The target is HmoB, a bacterial heme-degrading monooxygenase. The site spans several of its helices, strands and loops, and mixes hydrophobic side chains with charged ones. The binder is an antibody Fv. All structures and binding effects here are predicted by computation, with none measured in a laboratory.

Target sequence: MTFVVNNRVFVNPGHEGAFEARFRARAGEIDKQPGFLAMRVLRPLGNQAPYVVETEWESQEAFHAWVGGDDFKRAHANPMPREAVGEGGGLEQFEVVIRSGG

Starting design: VH: QVQLVQSGAEVKKPGASVKVSCKASGYTFINSYLNWVRQATGQGLEWMGWINPFNGNTGYAQKFQGRVTMTRNTSISTAYMELSSLRSEDTAVYYCARMYIFDFYVYLDYWGQGTTVTVSS VL: QSVLTQPPSVSAAPGQKVTISCSGSSSKFAKGGMSWYQQLPGTAPKLLIYDDTRRESGIPDRFSGSKSGTSATLGITGLQTGDEADYYCGTFHLGEIFLYVFGGGTKLTVL

Predicted structure:
Amino acid sequence: MTFVVNNRVFVNPGHEGAFEARFRARAGEIDKQPGFLAMRVLRPLGNQAPYVVETEWESQEAFHAWVGGDDFKRAHANPMPREAVGEGGGLEQFEVVIRSGG
Amino acid sequence: QVQLVQSGAEVKKPGASVKVSCKASGYTFINSYLNWVRQATGQGLEWMGWINPFNGNTGYAQKFQGRVTMTRNTSISTAYMELSSLRSEDTAVYYCARMYIFDFYVYLDYWGQGTTVTVSS
Amino acid sequence: QSVLTQPPSVSAAPGQKVTISCSGSSSKFAKGGMSWYQQLPGTAPKLLIYDDTRRESGIPDRFSGSKSGTSATLGITGLQTGDEADYYCGTFHLGEIFLYVFGGGTKLTVL
Repeated sequence: MTFVVNNRVFVNPGHEGAFEARFRARAGEIDKQPGFLAMRVLRPLGNQAPYVVETEWESQEAFHAWVGGDDFKRAHANPMPREAVGEGGGLEQFEVVIRSGG
Repeated sequence: QVQLVQSGAEVKKPGASVKVSCKASGYTFINSYLNWVRQATGQGLEWMGWINPFNGNTGYAQKFQGRVTMTRNTSISTAYMELSSLRSEDTAVYYCARMYIFDFYVYLDYWGQGTTVTVSS
Repeated sequence: QSVLTQPPSVSAAPGQKVTISCSGSSSKFAKGGMSWYQQLPGTAPKLLIYDDTRRESGIPDRFSGSKSGTSATLGITGLQTGDEADYYCGTFHLGEIFLYVFGGGTKLTVL
């Protein structure tokens, strides 16, 4: 079964472009990681929902290897300014137990 | 400004339960996880678990699994930690702390004043 | 047991510099995001350093953080008697669920 991580981020008004650019740059690097399958950045359509950066991996072990590695450190060397990020957020881990579609 | 105000000291007998509260103000309560951390006299900080106030989901340290229950009441911006089957080694100061999470940047930025729980026969 | 190792104590004279180490060696620790907490006697912990190197608001610049791999260091220069405290490192841990972990703590004595 594949493994999914949701990275939920509340982005303050005016900082959406910078947030999306951060993860556009991440897409160019994370797709090289062993066991990486996909990333989606979901922009909220409502004004009370967070962005969700969803990544999918062959296994939890593949995700853990990325988080503990130097590529992760490089991707996280330059955090966004604290004022760009709203209060809250979260990280959730899932196993994919049902898959449908093509 | 962000404040976490905890309930007062408790004295309990072995086998009883204790429920400590943590009232939050100065931020949107449901947007940030709250953590519970305890510290026995002369000992280090021991992480107990977190609650996501938005949906009530929790994550507990394995040591406390089965004995701890973390809950919240969003209408009064208050989180609770209940520890059951108390023993003398549960004597400690119990802290709540707000967790900041952004893109795997995680830290406990605001702390309550602490609640002393004494378990004695 | 703590999976983040700190020396139990360090000491130095006023005006001097000390460093406090924090090390872990698990693939379940992120390669970033170490934080440092100060606990003055009889008080709650307070965030000093977040994101490996960033100072929390109001923290003097004589407190600094650095990290290499899973090893982190808190540096304190120009030691003052008011710096006498316990210092904890902390970070998130990727077990079966998302967890937080503290080091065992380091008592700083200013002599």

H: and L: mark the binder's heavy and light chains, and unprefixed residues belong to the target. Numbering is sequential along each chain.

Does H:Asp103Gly + H:Tyr105Ser + L:Lys31Asn make the starting design stick better? No, predicted binding is far worse. In the third heavy-chain loop, CDR-H3, glycine gives up the aspartate's salt bridges to Arg22 and Arg26, while serine loses the tyrosine's contacts with Arg22, His76 and Pro79. In CDR-L1, asparagine trades a salt bridge with Asp70 for a hydrogen bond to the Val67 backbone. The CDR-H3 losses are the likeliest cause, though this round cannot separate the swaps.

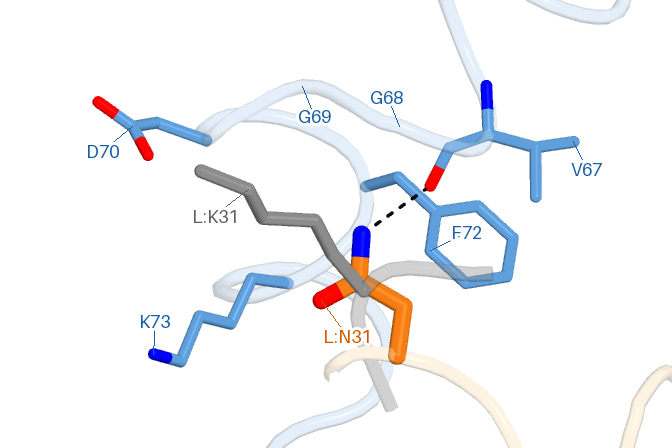
L:Lys31Asn near Val67, Asp70 and Phe72, with the old side chain gray, the new one orange and target residues blue. These views use one predicted model apiece and draw its polar contacts as dashes; the text follows the consensus of the predictions, so the two can differ.

Is binding lower or higher after H:Phe102Tyr? It is predicted to be higher, making this the best design so far. This CDR-H3 ring still rests against Val9, Met80 and Val85, and now hydrogen-bonds to Arg22 and the Met80 backbone. The added hydroxyl appears to suit a greasy pocket with polar partners at its edge.

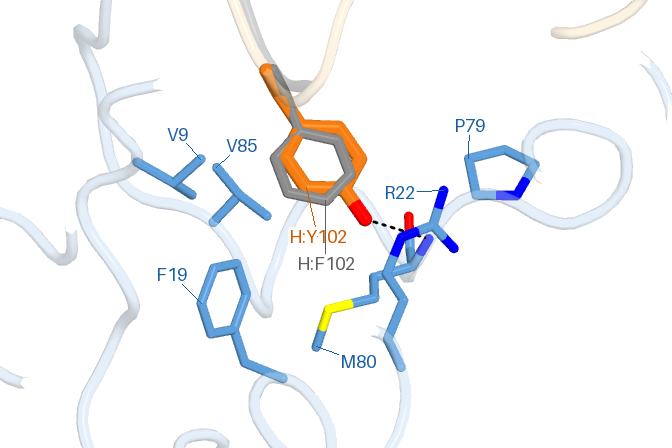
H:Phe102Tyr among Val9, Arg22, Met80 and Val85.

Does the H:Asn31Ser + L:Ser27Leu variant bind more tightly or more loosely than the best design so far? More loosely, by prediction. In CDR-H1, H:Asn31 lies against Phe10 and pairs its backbone with that of Gly89. Serine loses those contacts, and neighbouring H:Ser32 loses its hydrogen bond to Gly88. The light-chain position only grazes Gly68 before and after, so the heavy-chain swap probably matters more.

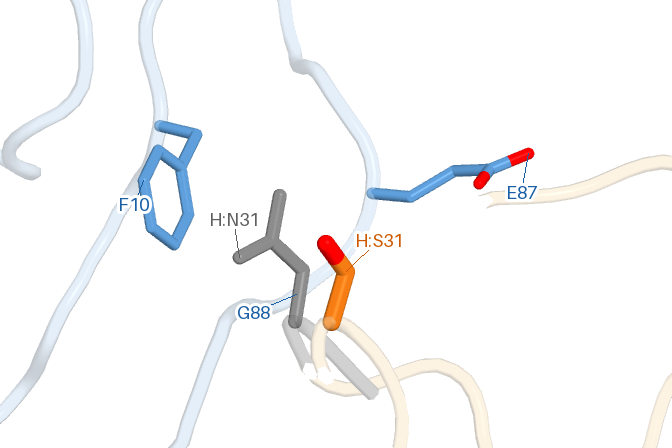
H:Asn31Ser beside Phe10, Glu87 and Gly88.

Does H:Phe104Ser improve the binder's grip? No, computed binding is far worse. This CDR-H3 phenylalanine nestles among Phe63, Trp66, Phe72, His76 and Leu91. The variant cannot be placed reliably on the target, so its contacts are unknown, but a small polar serine would presumably leave this aromatic pocket unfilled.

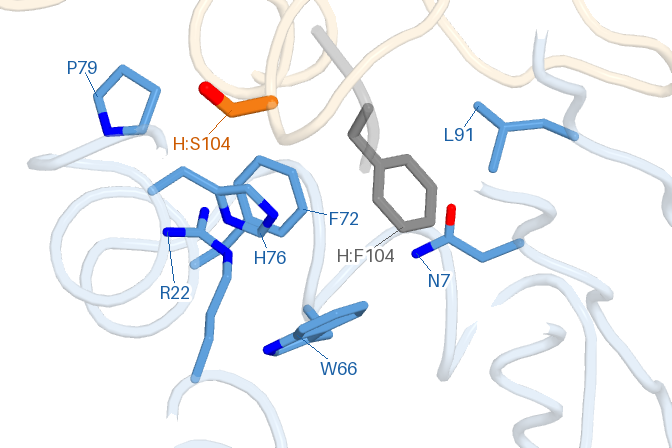
H:Phe104Ser, laid onto the earlier design's pose, with Trp66, Phe72, His76 and Leu91.

Is affinity lower or higher after H:Tyr102Phe + L:Phe29Ile? Predicted affinity is lower. Removing the hydroxyl removes the hydrogen bonds to Arg22 and Met80, while the CDR-L1 swap gives up only a glancing touch on Val67. This agrees with the second round, although the isoleucine may contribute.

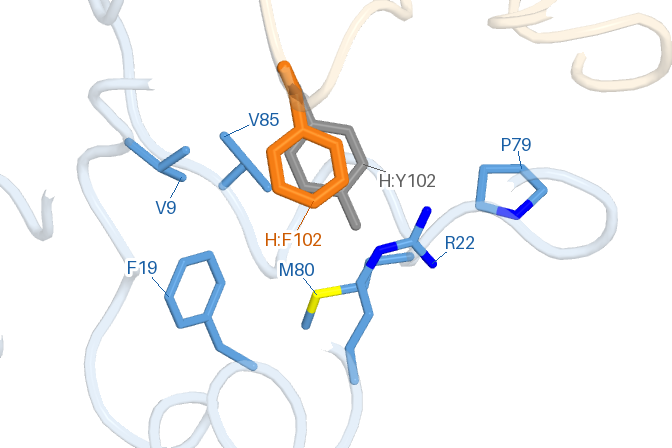
H:Tyr102Phe among Phe19, Arg22, Met80 and Val85.

Does H:Arg98Tyr + L:Lys31Asn bind more tightly or more loosely? More tightly in the model, and both swaps join H:Tyr102 in the best design so far. At the base of CDR-H3, arginine forms a salt bridge with Glu87 but sits near the like-charged Arg82. Tyrosine plausibly relieves that repulsion while hydrogen-bonding to Glu87 and the Gly88 backbone. L:Asn31 exchanges the Asp70 salt bridge for hydrogen bonds to the backbone of Val67, Gly68 and Gly69, a natural job for a short amide. Neither swap can be credited alone.

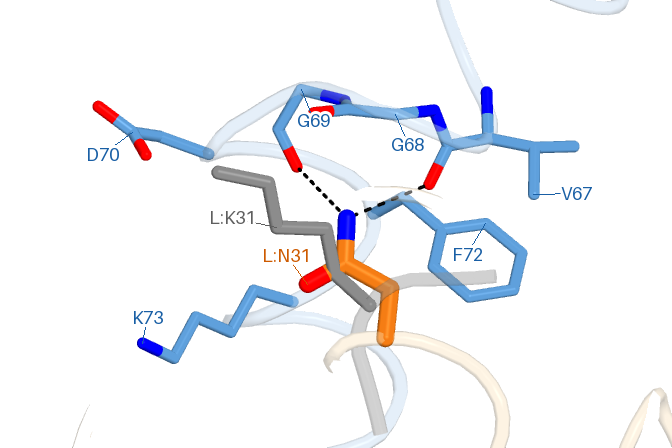
L:Lys31Asn beside Val67, Gly68, Gly69 and Asp70.

Does H:Asn31Arg make the binder stick better? No, predicted binding stays roughly where it was, and the swap is not kept. Unlike serine, arginine preserves the Phe10 contact and the backbone pairing with Gly89, suggesting that these matter more than charge here.

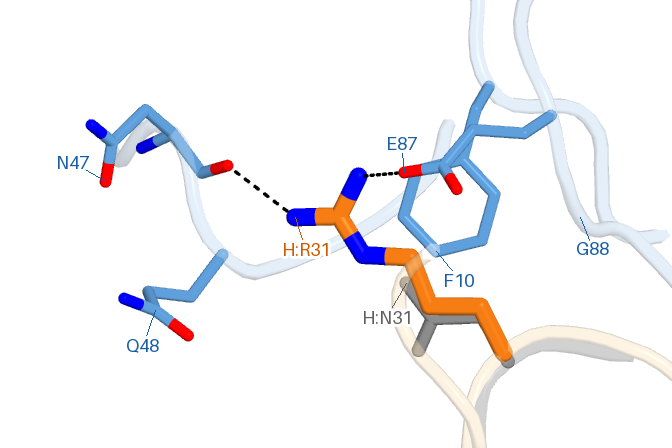
H:Asn31Arg near Phe10, Gln48 and Glu87.

Is binding lower or higher after H:Asn52Thr + H:Tyr98Ile + H:Phe104Val? It is predicted to be far lower, with no dependable bound arrangement to inspect. H:Asn52, in CDR-H2, only brushes Arg8 and Glu92 to begin with. Isoleucine cannot supply the tyrosine's side-chain hydrogen bonds, and valine is probably too small for the aromatic pocket. That would echo H:Phe104Ser, but the blame cannot be apportioned.

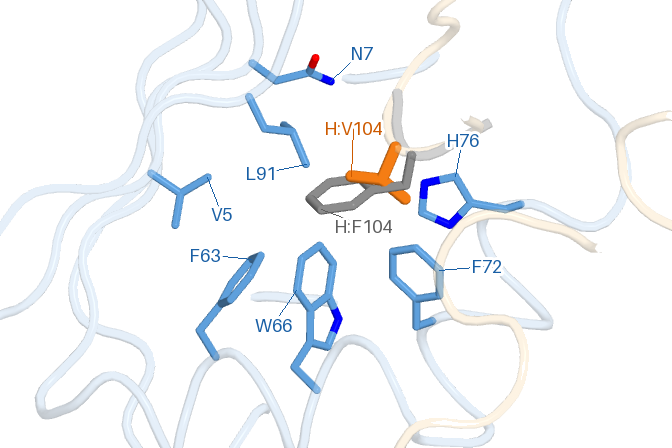
H:Phe104Val with Phe63, Trp66, Phe72 and Leu91.

Does the H:Asn52Asp variant hold the target more tightly or more loosely? More loosely, the prediction says. Aspartate gains a salt bridge to Arg8 but brings negative charge close to Glu92, which loses its hydrogen bond from H:Tyr33. The new charge pair seems not to repay the disturbance around it.

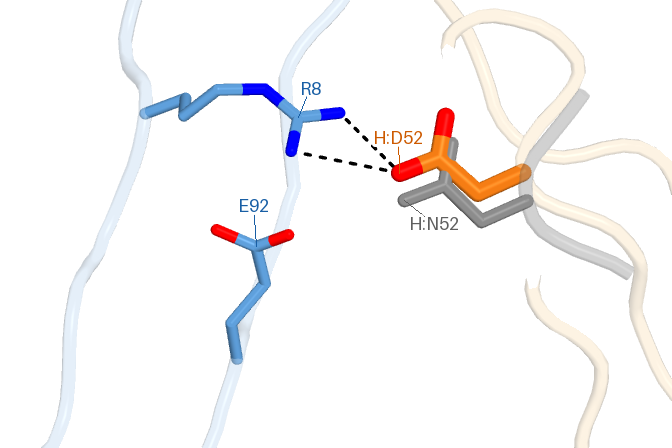
H:Asn52Asp with Arg8 and Glu92.

Does H:Tyr100Phe + H:Asp103Ser + L:Glu96Asn strengthen binding? No, modelled binding is worse. Serine still hydrogen-bonds to Asn7 but loses His76 and the salt bridges to Arg22 and Arg26. In the same loop, H:Phe100 keeps Val85 but leaves Arg82, while L:Asn96 in CDR-L3 hydrogen-bonds to Gln60 and Gln93. The missing charge at H:103 is the leading suspect, though CDR-H1 contacts also shift.

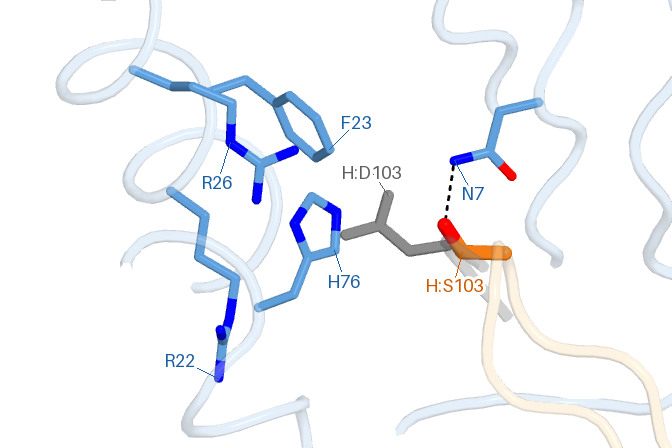
H:Asp103Ser among Asn7, Arg22, Arg26 and His76.

Is affinity lower or higher after H:Asn31Arg + H:Asp103Leu? Far lower, as computed. Arginine retains the asparagine's contacts and adds a hydrogen bond to Gln48. Leucine lies against Asn7, Val9 and Phe23 but makes none of the aspartate's polar contacts. Since H:Asn31Arg alone changes little, suspicion falls mainly on the leucine.

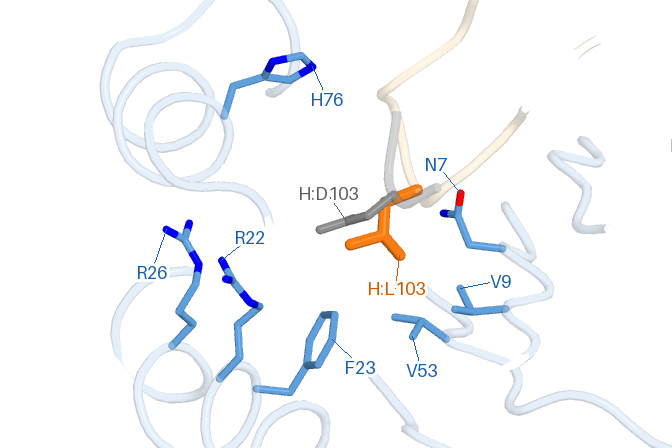
H:Asp103Leu among Asn7, Val9, Phe23 and Arg26.

Does H:Asp103Leu alone bind more tightly or more loosely than the best design so far? It is expected to bind more loosely. The aspartate's salt bridges and hydrogen bonds vanish, as do the hydrogen bonds from H:Tyr102 to Arg22 and Met80. Hydrophobic packing apparently cannot replace a carboxylate beside these arginines. The contacts do not clearly explain why the previous round's drop is larger.

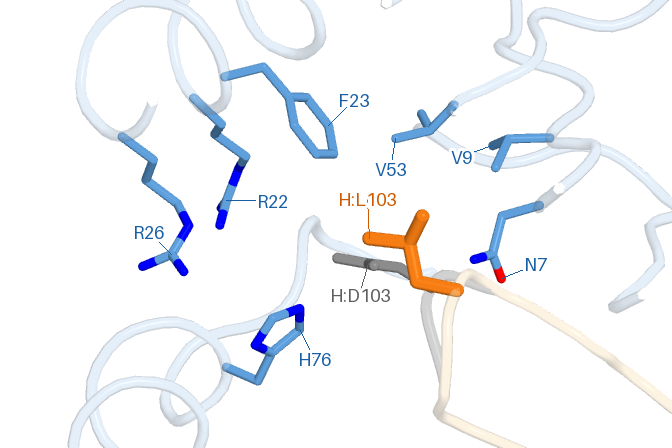
H:Asp103Leu with Arg22, Phe23, Arg26 and His76.

Does H:Tyr100Phe + L:Gly33Phe + L:Leu94Phe make the binder stick better? Yes, predicted binding improves, and all three swaps are carried forward. In CDR-L1, where glycine makes no lasting contact, L:Phe33 reaches Phe72 and His76. In CDR-L3, leucine's packing against Phe63, His64 and Val67 gives way to phenylalanine's against Val67 and Leu91, with a backbone hydrogen bond to His64. H:Phe100 retains Arg82 and Val85. Fuller coverage of the hydrophobic patch is a plausible explanation, though no swap is tested alone.

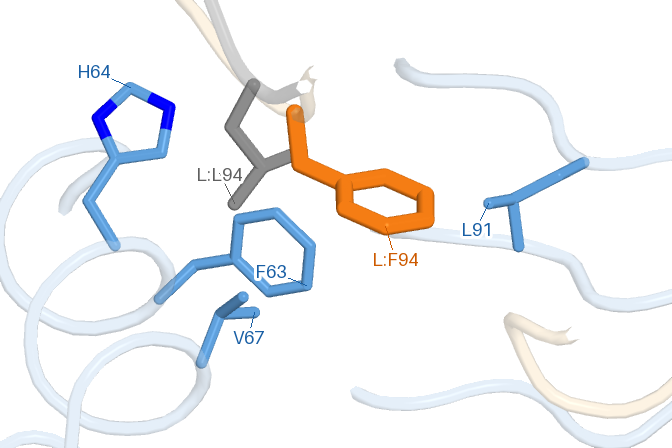
L:Leu94Phe beside Phe63, His64, Val67 and Leu91.

Is binding lower or higher after H:Tyr102Leu + L:Phe98Tyr? Far lower in the model. Leucine keeps Val9 and Val85 but loses Phe19, Arg22 and Met80, hydrogen bonds included. In CDR-L3, tyrosine keeps Leu91 and Gln93 but loses Phe63. The result fits a preference for both ring and hydroxyl at H:102, although the light-chain swap may share the cost.

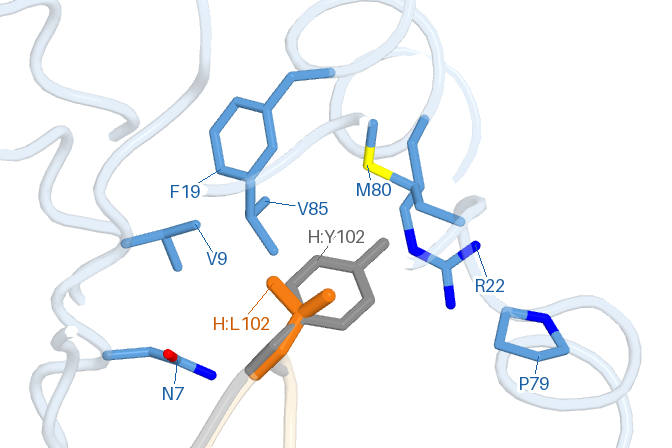
H:Tyr102Leu among Val9, Phe19, Arg22 and Met80.

Does H:Tyr98Arg + H:Tyr105His bind more tightly or more loosely? Neither; it is predicted to bind about as well, and is not kept. Arginine regains its Glu87 salt bridge along with its closeness to Arg82. Histidine preserves the tyrosine's contacts with His76 and Pro79, losing the hydrogen bond to Arg22. This hints that L:Asn31 matters in the sixth round's gain, unless the present swaps offset each other.

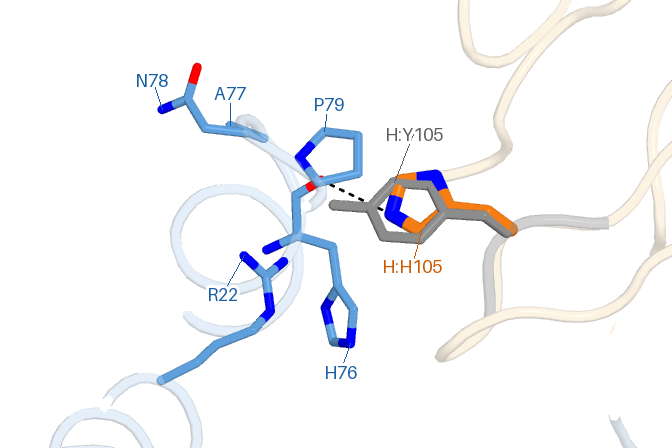
H:Tyr105His near Arg22, His76 and Pro79.

Does H:Tyr110His + L:Arg54Val improve the grip? No, computed binding is essentially unchanged, and the best design so far stands. H:Tyr110, at the end of CDR-H3, merely skims Glu87, while L:Arg54 in CDR-L2 hydrogen-bonds to the backbone of Pro79 and Met80. Neither replacement holds a steady contact, so those interactions seem to add little, perhaps because water serves as well.

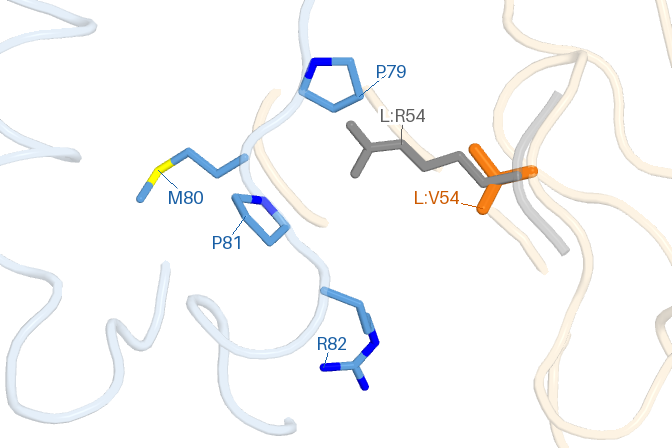
L:Arg54Val beside Pro79, Met80, Pro81 and Arg82.

Is affinity lower or higher after H:Asp103Arg + H:Phe104Tyr? Predicted affinity is far lower. Arginine still hydrogen-bonds to Asn7 and His76 but puts positive charge beside Arg26, and H:Tyr102 and H:Tyr105 lose their hydrogen bonds to Arg22. H:Tyr104 touches the same residues as phenylalanine. Charge reversal is the likelier cause, though burying a hydroxyl could also hurt.

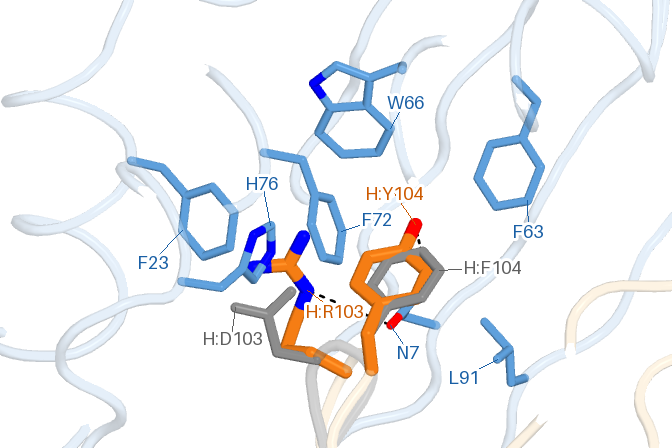
H:Asp103Arg + H:Phe104Tyr among Asn7, Phe23, Trp66 and His76.

The best design overall comes from the thirteenth round and is predicted to bind far better than the start. It carries H:Arg98Tyr + H:Tyr100Phe + H:Phe102Tyr + L:Lys31Asn + L:Gly33Phe + L:Leu94Phe.

Final design: VH: QVQLVQSGAEVKKPGASVKVSCKASGYTFINSYLNWVRQATGQGLEWMGWINPFNGNTGYAQKFQGRVTMTRNTSISTAYMELSSLRSEDTAVYYCAYMFIYDFYVYLDYWGQGTTVTVSS VL: QSVLTQPPSVSAAPGQKVTISCSGSSSKFANGFMSWYQQLPGTAPKLLIYDDTRRESGIPDRFSGSKSGTSATLGITGLQTGDEADYYCGTFHFGEIFLYVFGGGTKLTVL

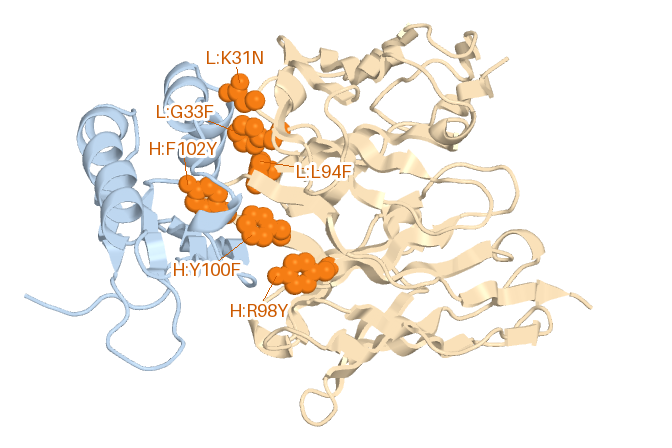
The whole final complex, with the target pale blue, the binder pale orange and side chains that differ from the start as orange spheres.

The predictions favor an interface carried by three adjacent CDR-H3 residues. At H:102 they favor tyrosine, which combines packing with hydrogen bonds to Arg22 and Met80. At H:103 they favor aspartate, facing Arg22 and Arg26, and at H:104 phenylalanine, filling the aromatic pocket. Around this core, asparagine or arginine at H:31 maintains contact with Phe10 and Gly89. Grouped swaps also support an amide at L:31 against the target backbone, and phenylalanines at L:33 and L:94 over the hydrophobic patch. Positions H:98, H:105, H:110 and L:54 appear to tolerate some change.

The predictions argue against removing or reversing the charge at H:103, shrinking the rings at H:102 or H:104, and placing an acid at H:52 beside Glu92. They favor keeping the core's charge pairing and aromatic fit intact while extending contact around it.